Scientist: The target is an SRPBCC domain-containing protein from Chloroflexota, possibly one domain of it.
Target sequence: MTTNAAHKPSNEDEVVRKALTVPLSPTAAFTLWTEQIQSWWPTGHSRSGDPNTCIVMETGVGGRFYERTSHGIEYEWGRILVWEPPYHLAYHWYLGSGPMPPTRVDVFFTAVTDGETLVSVEHRGPALIGDLWWLNNSRYRAAWDVVLPAYGRSASKQACA
Starting binder, a 79-residue minibinder: SSSFKFSKRIKQELGKNADKYYEKNAVNGELTEEQKDEFVDQFYDEFKDEMDPNVSEDEKKQGLRKLLELKLKMMKYGI

Predicted structure:
């Protein structure tokens, strides 16, 4: 169901909000986003551009969210802020090449029915990010339009296995 | 004169248009000074009716150039 996201008021531009329903339990959906992120993260959607880069999300608050290239170079994308499986994950998402003013991503996993979960993403900039948020929020929105469907396809494939 | 600020909408449109222009025109993550000026001129011509009419064209273009430079500083590394 995609219709509710299309009708959000324009002041929602301060937060990029995306959602989809997946045919997984909340626990399976959380695990897919976290422990199994490598299995679905879109190729080339990375700081390095290395099609063979490995994506890692370490468990627990303070854990790293990073890539390791095929040549062993690591690029940190963020740090875990909230780790409340199966319902809530949050992490920093760094703008640019390092610990620049971080943005924040929250991912919520809400049971809809047995075996179905609404996965909701909220991506926001900190108050100090200023003009960089407005200059870049369309880029973040476009990135989520690639990332979230890739997650959804992986979830559907997993449910059918 | 007073500090001139662009609206949220203008900043968002500049960011979107800069993404497109950069993807089409950058070489090794760079735009030339001439390309940056071309972008600013084109953007101004398209969006000038949505900008403060009491601020000069030159001041507006200088501001757009500064926003473009800020945007480009981060383009090389982001998703």
């Amino acid at each position: 169901m995609t219709t509710n996201a299309a009708h959000k008021p324009s002041n929602e531009d301060e937060v990029v909000r995306k959602a989809l329903t997946v045919p997984l339990s909340p626990t399976a959906a959380f695990t897919l986003w976290t422990e199994q992120i490598q299995s679905w993260w879109p190729t080339g959607h990375s700081r390095s551009g290395d099609p063979n880069t490995c994506i890692v999300m370490e468990t627990g608050v303070g854990g790293r969210f990073y890539e390791r290239t095929s040549h062993g170079i690591e690029y940190e994308w963020g740090r875990i802020l909230v780790w409340e499986p199966p319902y809530h994950l949050a992490y920093h998402w760094y703008l640019g090449s390092g610990p620049m003013p971080p943005t924040r991503v929250d991912v919520f996993f809400t049971a809809v029915t047995d075996g179905e979960t609404l996965v909701s993403v909220e991506h926001r900039g900190p108050a100090l990010i200023g003009d960089l948020w407005w200059l870049n929020n369309s880029r973040y929105r476009a990135a989520w339009d690639v990332v979230l469907p890739a997650y959804g396809r992986s979830a559907s494939k997993q449910a059918c296995a | 004169s007073s500090s001139f600020k662009f609206s949220k909408r203008i900043k968002q449109e500049l960011g979107k248009n800069a993404d497109k222009y950069y993807e089409k025109n950058a070489v090794n993550g760079e735009l030339t000074e001439e390309q940056k000026d071309e972008f600013v001129d084109q953007f101004y011509d398209e969006f000038k009716d949505e900008m403060d009419p009491n601020v000069s064209e030159d001041e507006k273009k200088q501001g757009l150039r500064k926003l473009l430079e800020l945007k480009l500083k981060m383009m090389k590394y982001g998703i």
Everything said here about structure or binding comes from computed predictions, not from measurements. Quick sanity check on Lys11Met + Ile79Phe, the first in helix 1 and the second at the C-terminal end: predicted gain, loss, or wash?

Colleague: Gain, by prediction, so both mutations enter the baseline. Lys11 packs against the target's Asp131 and Trp134 and forms a salt bridge with Asp131. Met11 gives up that bridge but still packs on Asp131, and now on Leu135. Ile79 touches only the target's Ser46, while Phe79 packs against Trp93, Leu95, Tyr140 and Ala143. A larger, aromatic side chain plausibly suits that greasy surface, though the two mutations aren't separated.

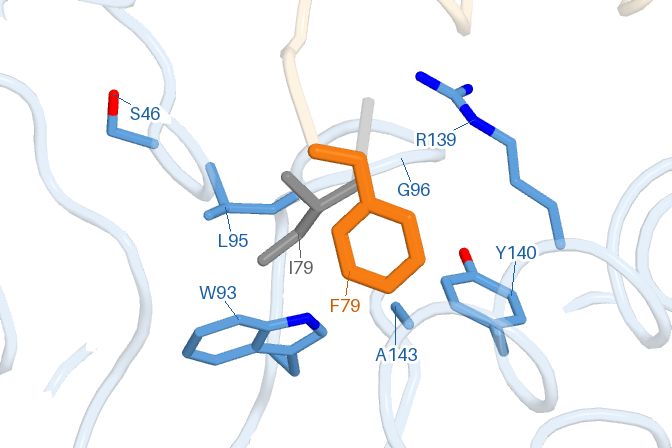
Ile79Phe, with the old side chain in gray, the new one in orange and target residues including Trp93, Leu95, Tyr140 and Ala143 in blue. Each close-up shows one of several predicted models, with close polar atoms joined by dashes; the text goes by what most predictions agree on, which may be fewer bonds.

Scientist: I'd be thankful to know whether Lys8Asp + Met11Ser + Phe79Tyr, with positions 8 and 11 both in helix 1, is predicted to lose or gain affinity relative to the baseline.

Colleague: It loses affinity, by a large predicted margin, and the baseline stays. Lys8 has a salt bridge with the target's Asp13; Asp8 loses it and sits near Asp131, another negative charge. Ser11 and Tyr79 keep only slight contacts where Met11 and Phe79 pack firmly. Charge repulsion at position 8 may contribute, but three mutations share this result.

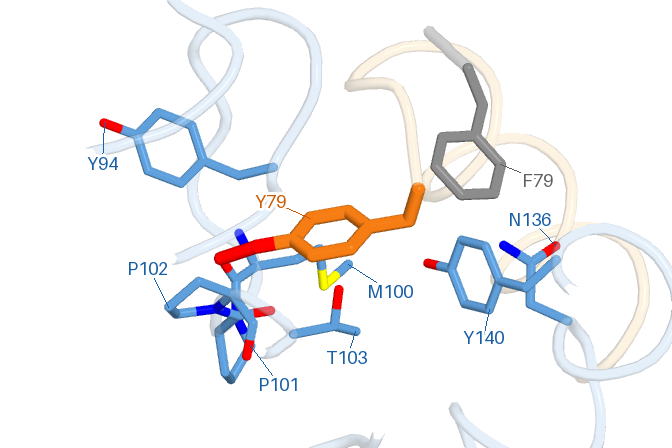
Phe79Tyr, with the old binder laid onto the new pose and target residues including Tyr94, Met100, Asn136 and Tyr140.

Scientist: Is predicted binding gained or reduced with Glu38Lys + Leu70Lys + Tyr77Trp? Position 38 is in helix 2, the others in helix 3.

Colleague: Gained, according to the predictions, and all three mutations join the baseline. Position 38 has no steady target contact before or after. Leu70 packs on the target's Leu132, a contact Lys70 doesn't hold steadily here. Tyr77 packs on Arg47 and Gly98; Trp77 keeps those and adds Tyr94, Leu95, Gly96, Ser97 and Pro99. The broad surface of tryptophan probably helps cover this loop, but the gain belongs to the set.

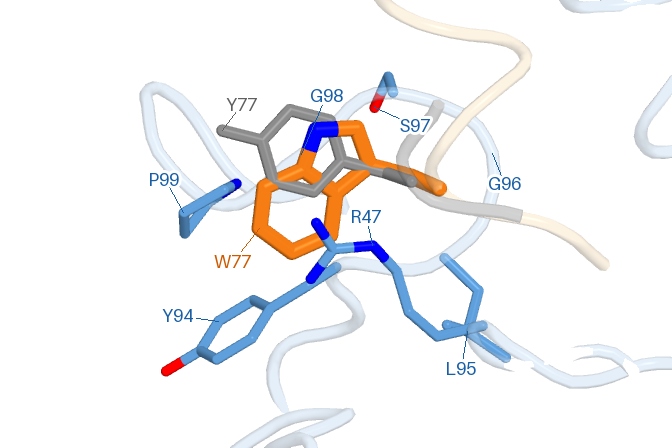
Tyr77Trp beside the target's Arg47 and the loop from Tyr94 to Pro99.

Scientist: Quick sanity check on Gln12Asn + Lys16Tyr, both in helix 1, + Phe79Gln: predicted gain, loss, or wash?

Colleague: Loss, and a large one by prediction; the baseline is unchanged. Gln12 hydrogen-bonds to the target's Asp13 and packs on Trp134, whereas Asn12 hydrogen-bonds to the backbone of Trp134 instead. Tyr16 stays on Ser138, as Lys16 did. Phe79 packs among Trp41, Trp93, Leu95, Tyr140, Ala143 and Trp144, but Gln79 only grazes Arg47 and Arg139. A polar side chain seems a poor replacement in that aromatic setting, though the whole pose also shifts.

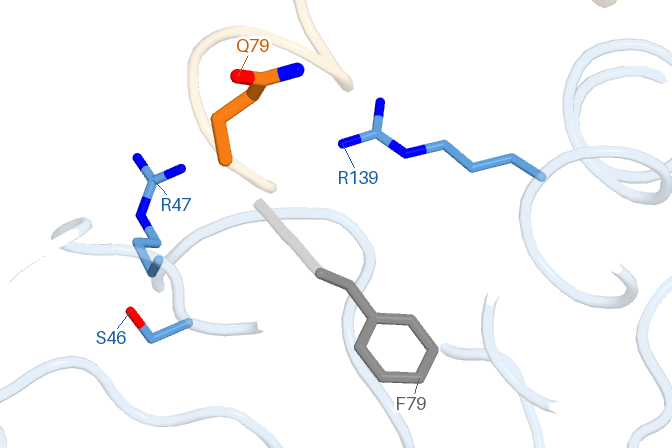
Phe79Gln, with the old binder laid onto the new pose and the target's Ser46, Arg47 and Arg139.

Scientist: I'd be glad to learn whether Gln12Arg + Lys71Leu, in helices 1 and 3, is predicted to lose or gain affinity against the baseline.

Colleague: It loses affinity, with a large predicted drop, so the baseline stands. Arg12 looks good on paper: it makes a salt bridge with the target's Asp13 and still packs on Trp134. Lys71 hydrogen-bonds to Leu135's backbone and to Asn136; Leu71 packs on Leu135 and Arg139 but makes neither bond. Losing that polar anchoring may outweigh the new bridge, although the pair can't be split.

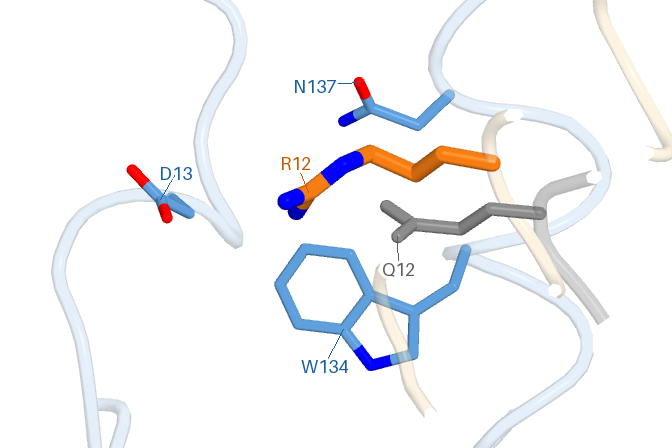
Gln12Arg beside the target's Asp13, Trp134 and Asn137.

Scientist: Is predicted binding gained or reduced with Lys8Leu + Met75Asp, in helices 1 and 3?

Colleague: Reduced, heavily so in the predictions, and the baseline holds. Leu8 still packs on the target's Trp134 but loses both the packing and the salt bridge Lys8 has with Asp13. Met75 packs on Arg139, while Asp75 hardly reaches it and forms no salt bridge. An uncharged side chain can't answer Asp13's charge, which may be part of the cost.

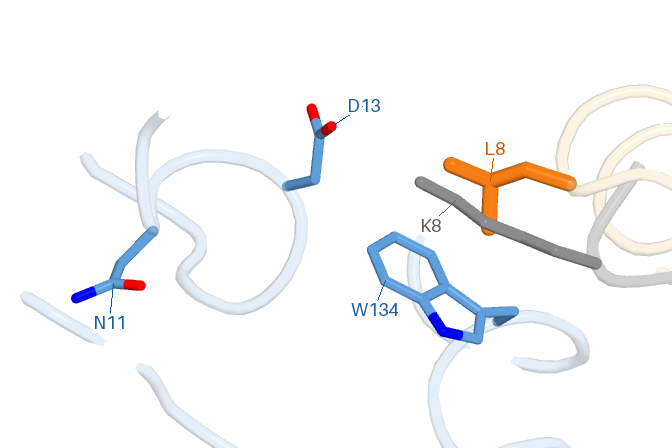
Lys8Leu beside the target's Asn11, Asp13 and Trp134.

Scientist: Quick sanity check on Lys60Leu + Met75Ile + Lys76Arg, all in helix 3: predicted gain, loss, or wash?

Colleague: Gain, as predicted, and the baseline takes on all three. Yet the direct contacts hardly change. Position 60 has no steady target contact either way, Ile75 packs on the target's Arg139 just as Met75 did, and Arg76 touches Arg47 as lightly as Lys76. Elsewhere, the binder's Asp19 forms a salt bridge with Arg139. The contacts at the mutated positions don't explain the gain.

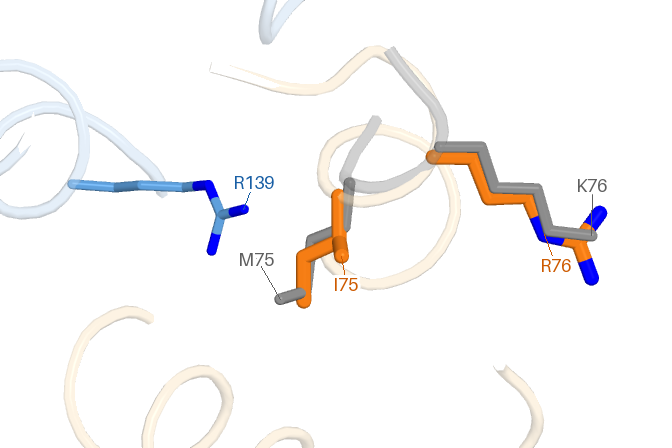
Met75Ile and Lys76Arg, with the target's Arg139.

Scientist: Could you tell me whether Ile75Glu + Trp77Gln, both in helix 3, is predicted to lose or gain affinity relative to the baseline?

Colleague: It is predicted to lose affinity, and the baseline stays put. Glu75 picks up a salt bridge with the target's Arg47, packing on Gly96 and a backbone hydrogen bond with Gly98. Trp77 packs on Arg47, Leu95, Gly96, Ser97, Gly98 and Pro99; Gln77 keeps only Arg47. The new charge pairing apparently doesn't make up for the lost aromatic surface.

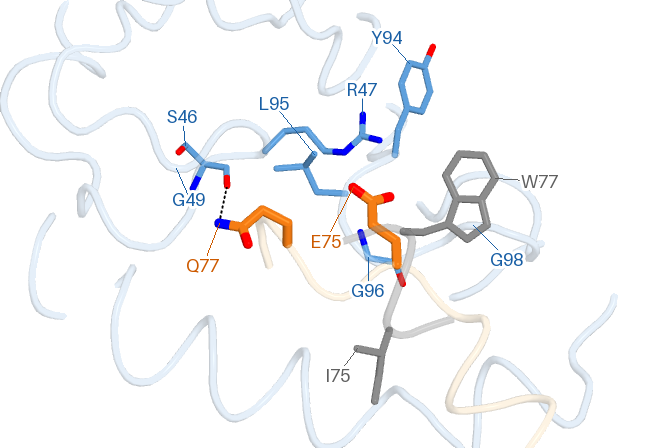
Ile75Glu and Trp77Gln, with the old binder laid onto the new pose and target residues including Arg47, Leu95, Gly96 and Gly98.

Scientist: Is predicted binding gained or reduced with Gln12Ser in helix 1 + Lys70Arg + Met74Lys in helix 3?

Colleague: Reduced, by a large predicted amount; the baseline remains. Ser12 loses the hydrogen bond to the target's Asp13 and most of the contact with Trp134. Arg70 swaps packing on Leu132 for a salt bridge with Asp131. Met74 packs on Gly96, Leu132, Leu135 and Asn136, but Lys74 only on Met100. A charged side chain is probably a poor match for the greasy part of that surface.

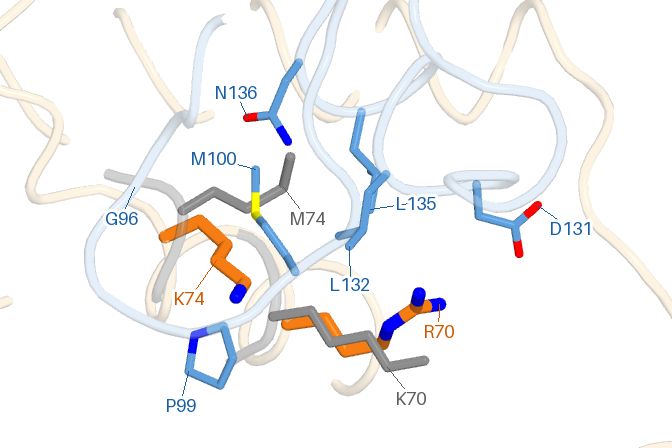
Lys70Arg and Met74Lys beside target residues including Asp131, Leu132, Leu135 and Asn136.

Scientist: Quick sanity check on Lys5Pro in the N-terminal loop + Gly15Lys in helix 1 + Arg76Asp in helix 3: predicted gain, loss, or wash?

Colleague: Loss, a large one in the predictions, and the baseline is kept. The original residues make only light contacts with the target: Lys5 with Asp131, Gly15 with Leu135 and Arg76 with Arg47. With the mutations, the predicted pose is too uncertain to read any contacts from, so the cause stays open.

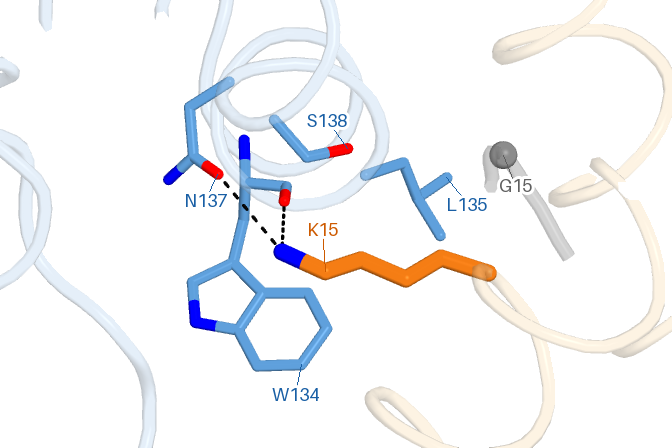
Gly15Lys, with the target's Trp134, Leu135, Asn137 and Ser138.

Scientist: I'd like to know whether Lys5Tyr + Met74Gln, in the N-terminal loop and helix 3, is predicted to lose or gain affinity against the baseline.

Colleague: It loses affinity, with a large predicted fall, and the baseline carries on. Tyr5 finds no steady target contact. Gln74 packs on the target's Ser97 and Leu132 but gives up Met74's contacts with Gly96, Leu135 and Asn136. Glutamine's polarity may fit this partly greasy patch less well, though Tyr5 could also matter.

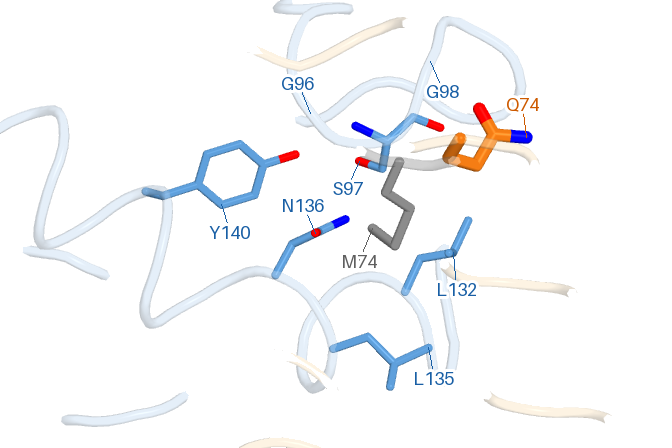
Met74Gln beside target residues including Gly96, Ser97, Leu132, Leu135 and Asn136.

Scientist: Is predicted binding gained or reduced with Met11Val in helix 1 + Ile75Met + Trp77Tyr in helix 3?

Colleague: Reduced, again by a wide predicted margin, so the baseline is untouched. Val11 keeps the target's Asp131 and Leu135 and adds Trp134, so its contacts show no obvious fault. Met75 only brushes Arg139. Tyr77 retains Ser97 and Pro99 but loses Arg47, Leu95, Gly96 and Gly98. Tyrosine's smaller surface is a plausible factor, not an isolated one.

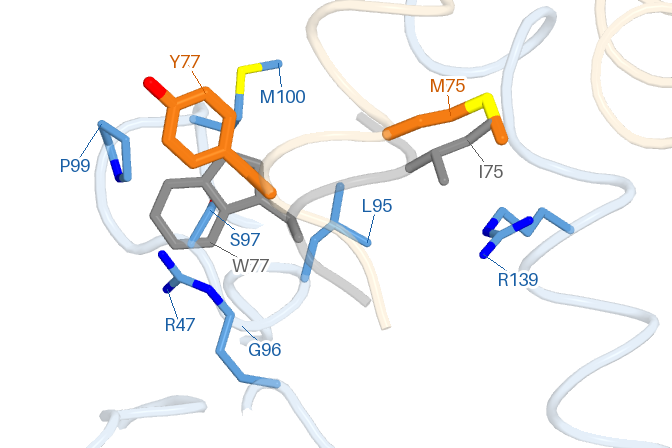
Ile75Met and Trp77Tyr beside target residues including Arg47, Leu95, Ser97, Pro99 and Arg139.

Scientist: Quick sanity check on Lys70Leu + Lys71Glu, neighbors in helix 3: predicted gain, loss, or wash?

Colleague: Loss, and a large one as predicted; the baseline doesn't move. Leu70 actually packs more widely, on the target's Pro99, Leu132 and Leu135. Glu71 still packs on Leu135 but lacks Lys71's hydrogen bonds to Leu135's backbone and to Asn136. Those missing bonds may count for more than the extra greasy contact.

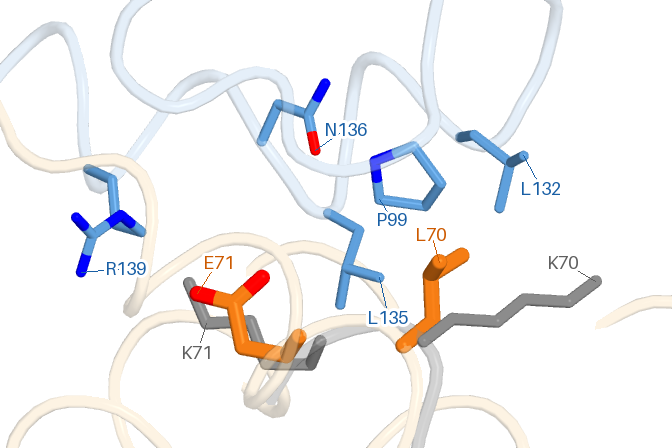
Lys70Leu and Lys71Glu beside target residues including Pro99, Leu132, Leu135 and Asn136.

Scientist: Can you say whether Lys5Tyr + Lys71Gln, in the N-terminal loop and helix 3, is predicted to lose or gain affinity relative to the baseline?

Colleague: It loses affinity, and the predicted loss is large; the baseline stays. Tyr5 again has no steady target contact. Gln71 is polar, but it only skims the target's Leu135, Asn136 and Arg139 and makes neither of Lys71's hydrogen bonds. Polarity alone doesn't seem to replace lysine here, with the caveat that Tyr5 came along.

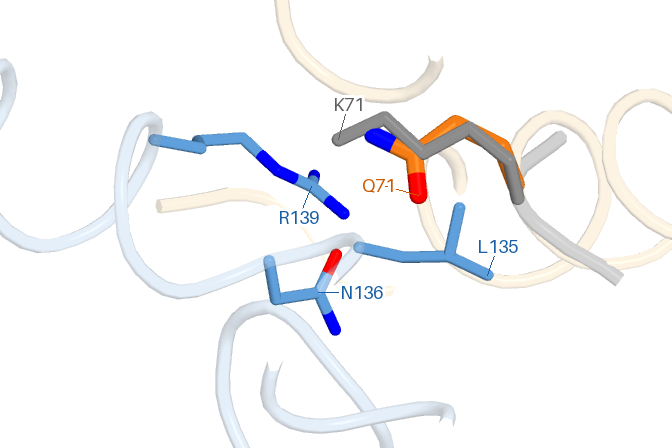
Lys71Gln beside the target's Leu135, Asn136 and Arg139.

Scientist: Is predicted binding gained or reduced with Lys71Met + Met74Leu, both in helix 3, + Phe79Trp?

Colleague: Reduced, with a large predicted loss, and the baseline persists. Trp79 keeps all of Phe79's packing, including the target's Trp41, His45 and Trp93, and adds His123 and a hydrogen bond to His45. Met71 packs on Leu135 without Lys71's hydrogen bonds, and Leu74 reaches only Ser97. The lost contacts at 71 and 74 are the likelier source.

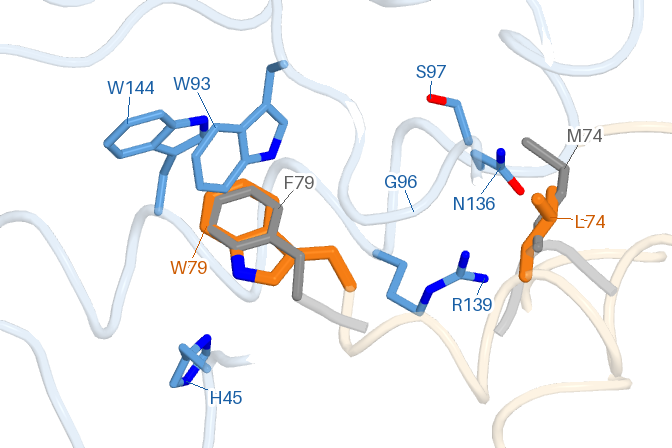
Met74Leu and Phe79Trp beside target residues including His45, Trp93, Ser97 and Trp144.

Scientist: Quick sanity check on Gln12Met + Lys16Tyr, both in helix 1, + Phe79Tyr: predicted gain, loss, or wash?

Colleague: Loss, by prediction, so nothing carries forward. Met12 packs on the target's Pro9, Asp13, Trp134 and Asn137 but lacks Gln12's hydrogen bond to Asp13. Tyr16 adds Asn4 to Ser138. Tyr79 leaves the aromatic cluster and holds only Arg139, by packing and a backbone hydrogen bond. Tyrosine's added polarity may disfavor that cluster, but the mutations remain entangled.

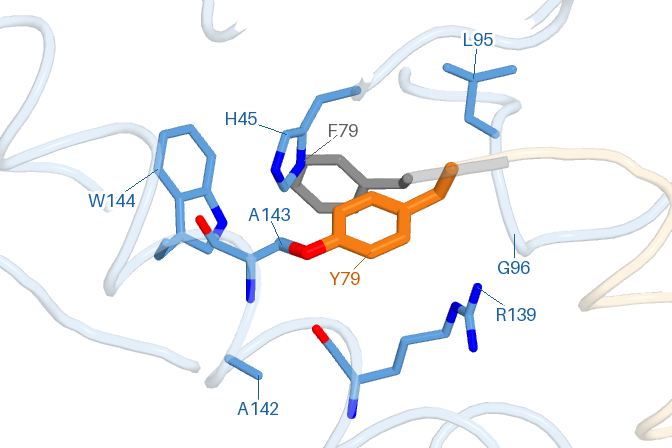
Phe79Tyr beside target residues including His45, Leu95, Arg139, Ala143 and Trp144.

Scientist: I'd appreciate knowing whether Lys70Arg in helix 3 + Phe79Ile is predicted to lose or gain affinity against the baseline.

Colleague: Neither: the predictions put it about level, and the baseline stays. Arg70 packs on the target's Leu132, as Lys70 does. Ile79 gives up most of Phe79's packing, keeping Tyr140 and adding Arg139 and a backbone hydrogen bond to His45. The contacts alone don't explain why so much lost packing costs so little.

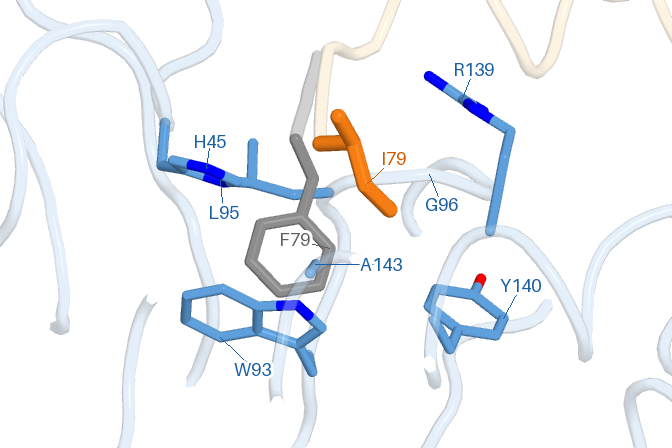
Phe79Ile beside target residues including His45, Trp93, Leu95, Arg139 and Tyr140.

Scientist: Is predicted binding gained or reduced with Arg76Leu in helix 3 + Phe79Trp?

Colleague: Neither; it's predicted to be about unchanged, and the baseline is retained. Leu76 makes a backbone hydrogen bond to the target's Arg47, which Arg76 only touches lightly. Trp79 loses Trp41 but adds His123 and Val147, keeping the rest of the cluster. One large aromatic side chain replacing another plausibly explains the small effect.

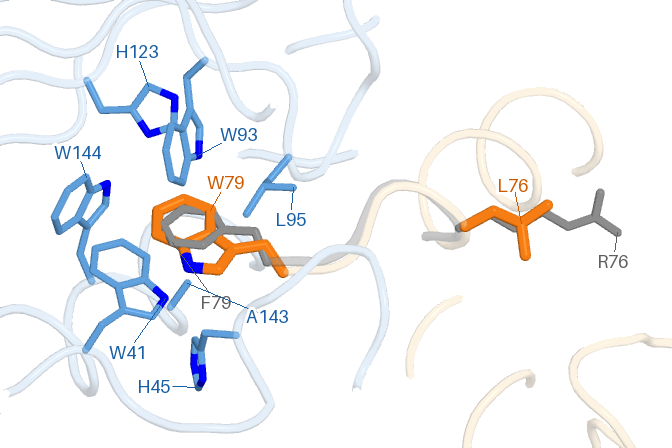
Arg76Leu and Phe79Trp beside target residues including Trp41, His45, Trp93, His123 and Trp144.

Scientist: Quick sanity check on Asp19Ser in helix 1 + Trp77Leu in helix 3 + Phe79Trp: predicted gain, loss, or wash?

Colleague: Loss, in the predictions, and the baseline stays. Ser19 loses Asp19's packing and salt bridge with the target's Arg139. Leu77 keeps Gly96 and Ser97 but drops Arg47, Leu95, Gly98 and Pro99. Trp79 still packs well in the aromatic cluster, so the missing charge at 19 and smaller surface at 77 are likelier causes, unseparated.

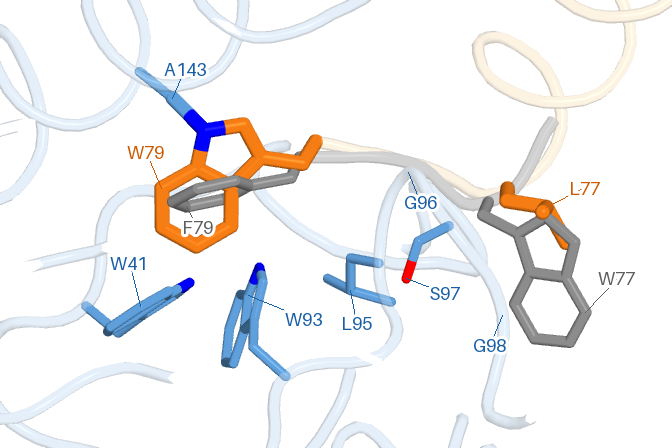
Trp77Leu and Phe79Trp beside target residues including Trp41, Trp93, Leu95, Gly96 and Ser97.

Scientist: Which design comes out best overall?

Colleague: The baseline set by Lys60Leu + Met75Ile + Lys76Arg, which also carries Met11, Lys38, Lys70, Trp77 and Phe79. It is predicted to be far better than the starting binder.
Best design: SSSFKFSKRIMQELGKNADKYYEKNAVNGELTEEQKDKFVDQFYDEFKDEMDPNVSEDELKQGLRKLLEKKLKMIRWGF

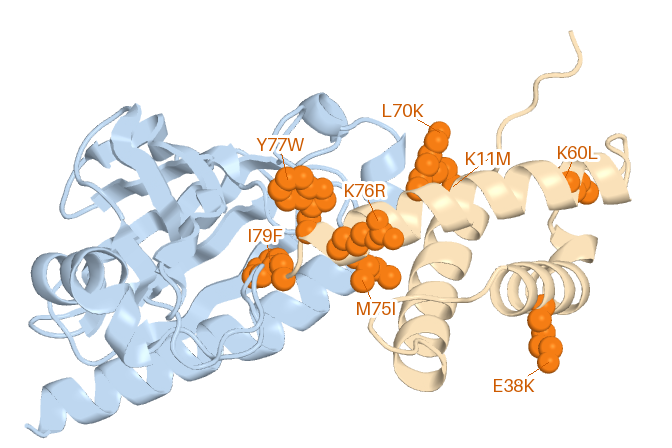
The whole final complex, with the target in pale blue, the binder in pale orange and the side chains that differ from the start as orange spheres.

Scientist: What does this target want from a binder, then?

Colleague: The predictions favor three regions working together. In helix 3, position 77 wants tryptophan across the target's loop from Leu95 to Pro99; glutamine, tyrosine and leucine all appear in weaker predicted sets. Position 71 wants lysine, bonded to Leu135's backbone and Asn136, since leucine, glutamate, glutamine and methionine all come with large predicted losses. Position 74 favors methionine over lysine, glutamine or leucine.

In helix 1, Lys8 and Gln12 both engage Asp13 and Trp134, and Asp19 pairs with Arg139. Avoid a negative charge at 8. Replacing Gln12 never helps in the sets tried, even with arginine's salt bridge. Met11 suits Asp131 and Leu135, though the case against valine is unclear.

At the C-terminal end, Phe79 fits the aromatic cluster and tryptophan looks like a reasonable alternative. Glutamine and tyrosine occur only in losing sets, but the level result with isoleucine means an aromatic isn't strictly required. Position 70 seems to tolerate lysine or arginine. Most of these mutations were tested together, so each preference is a lead, not a proven rule.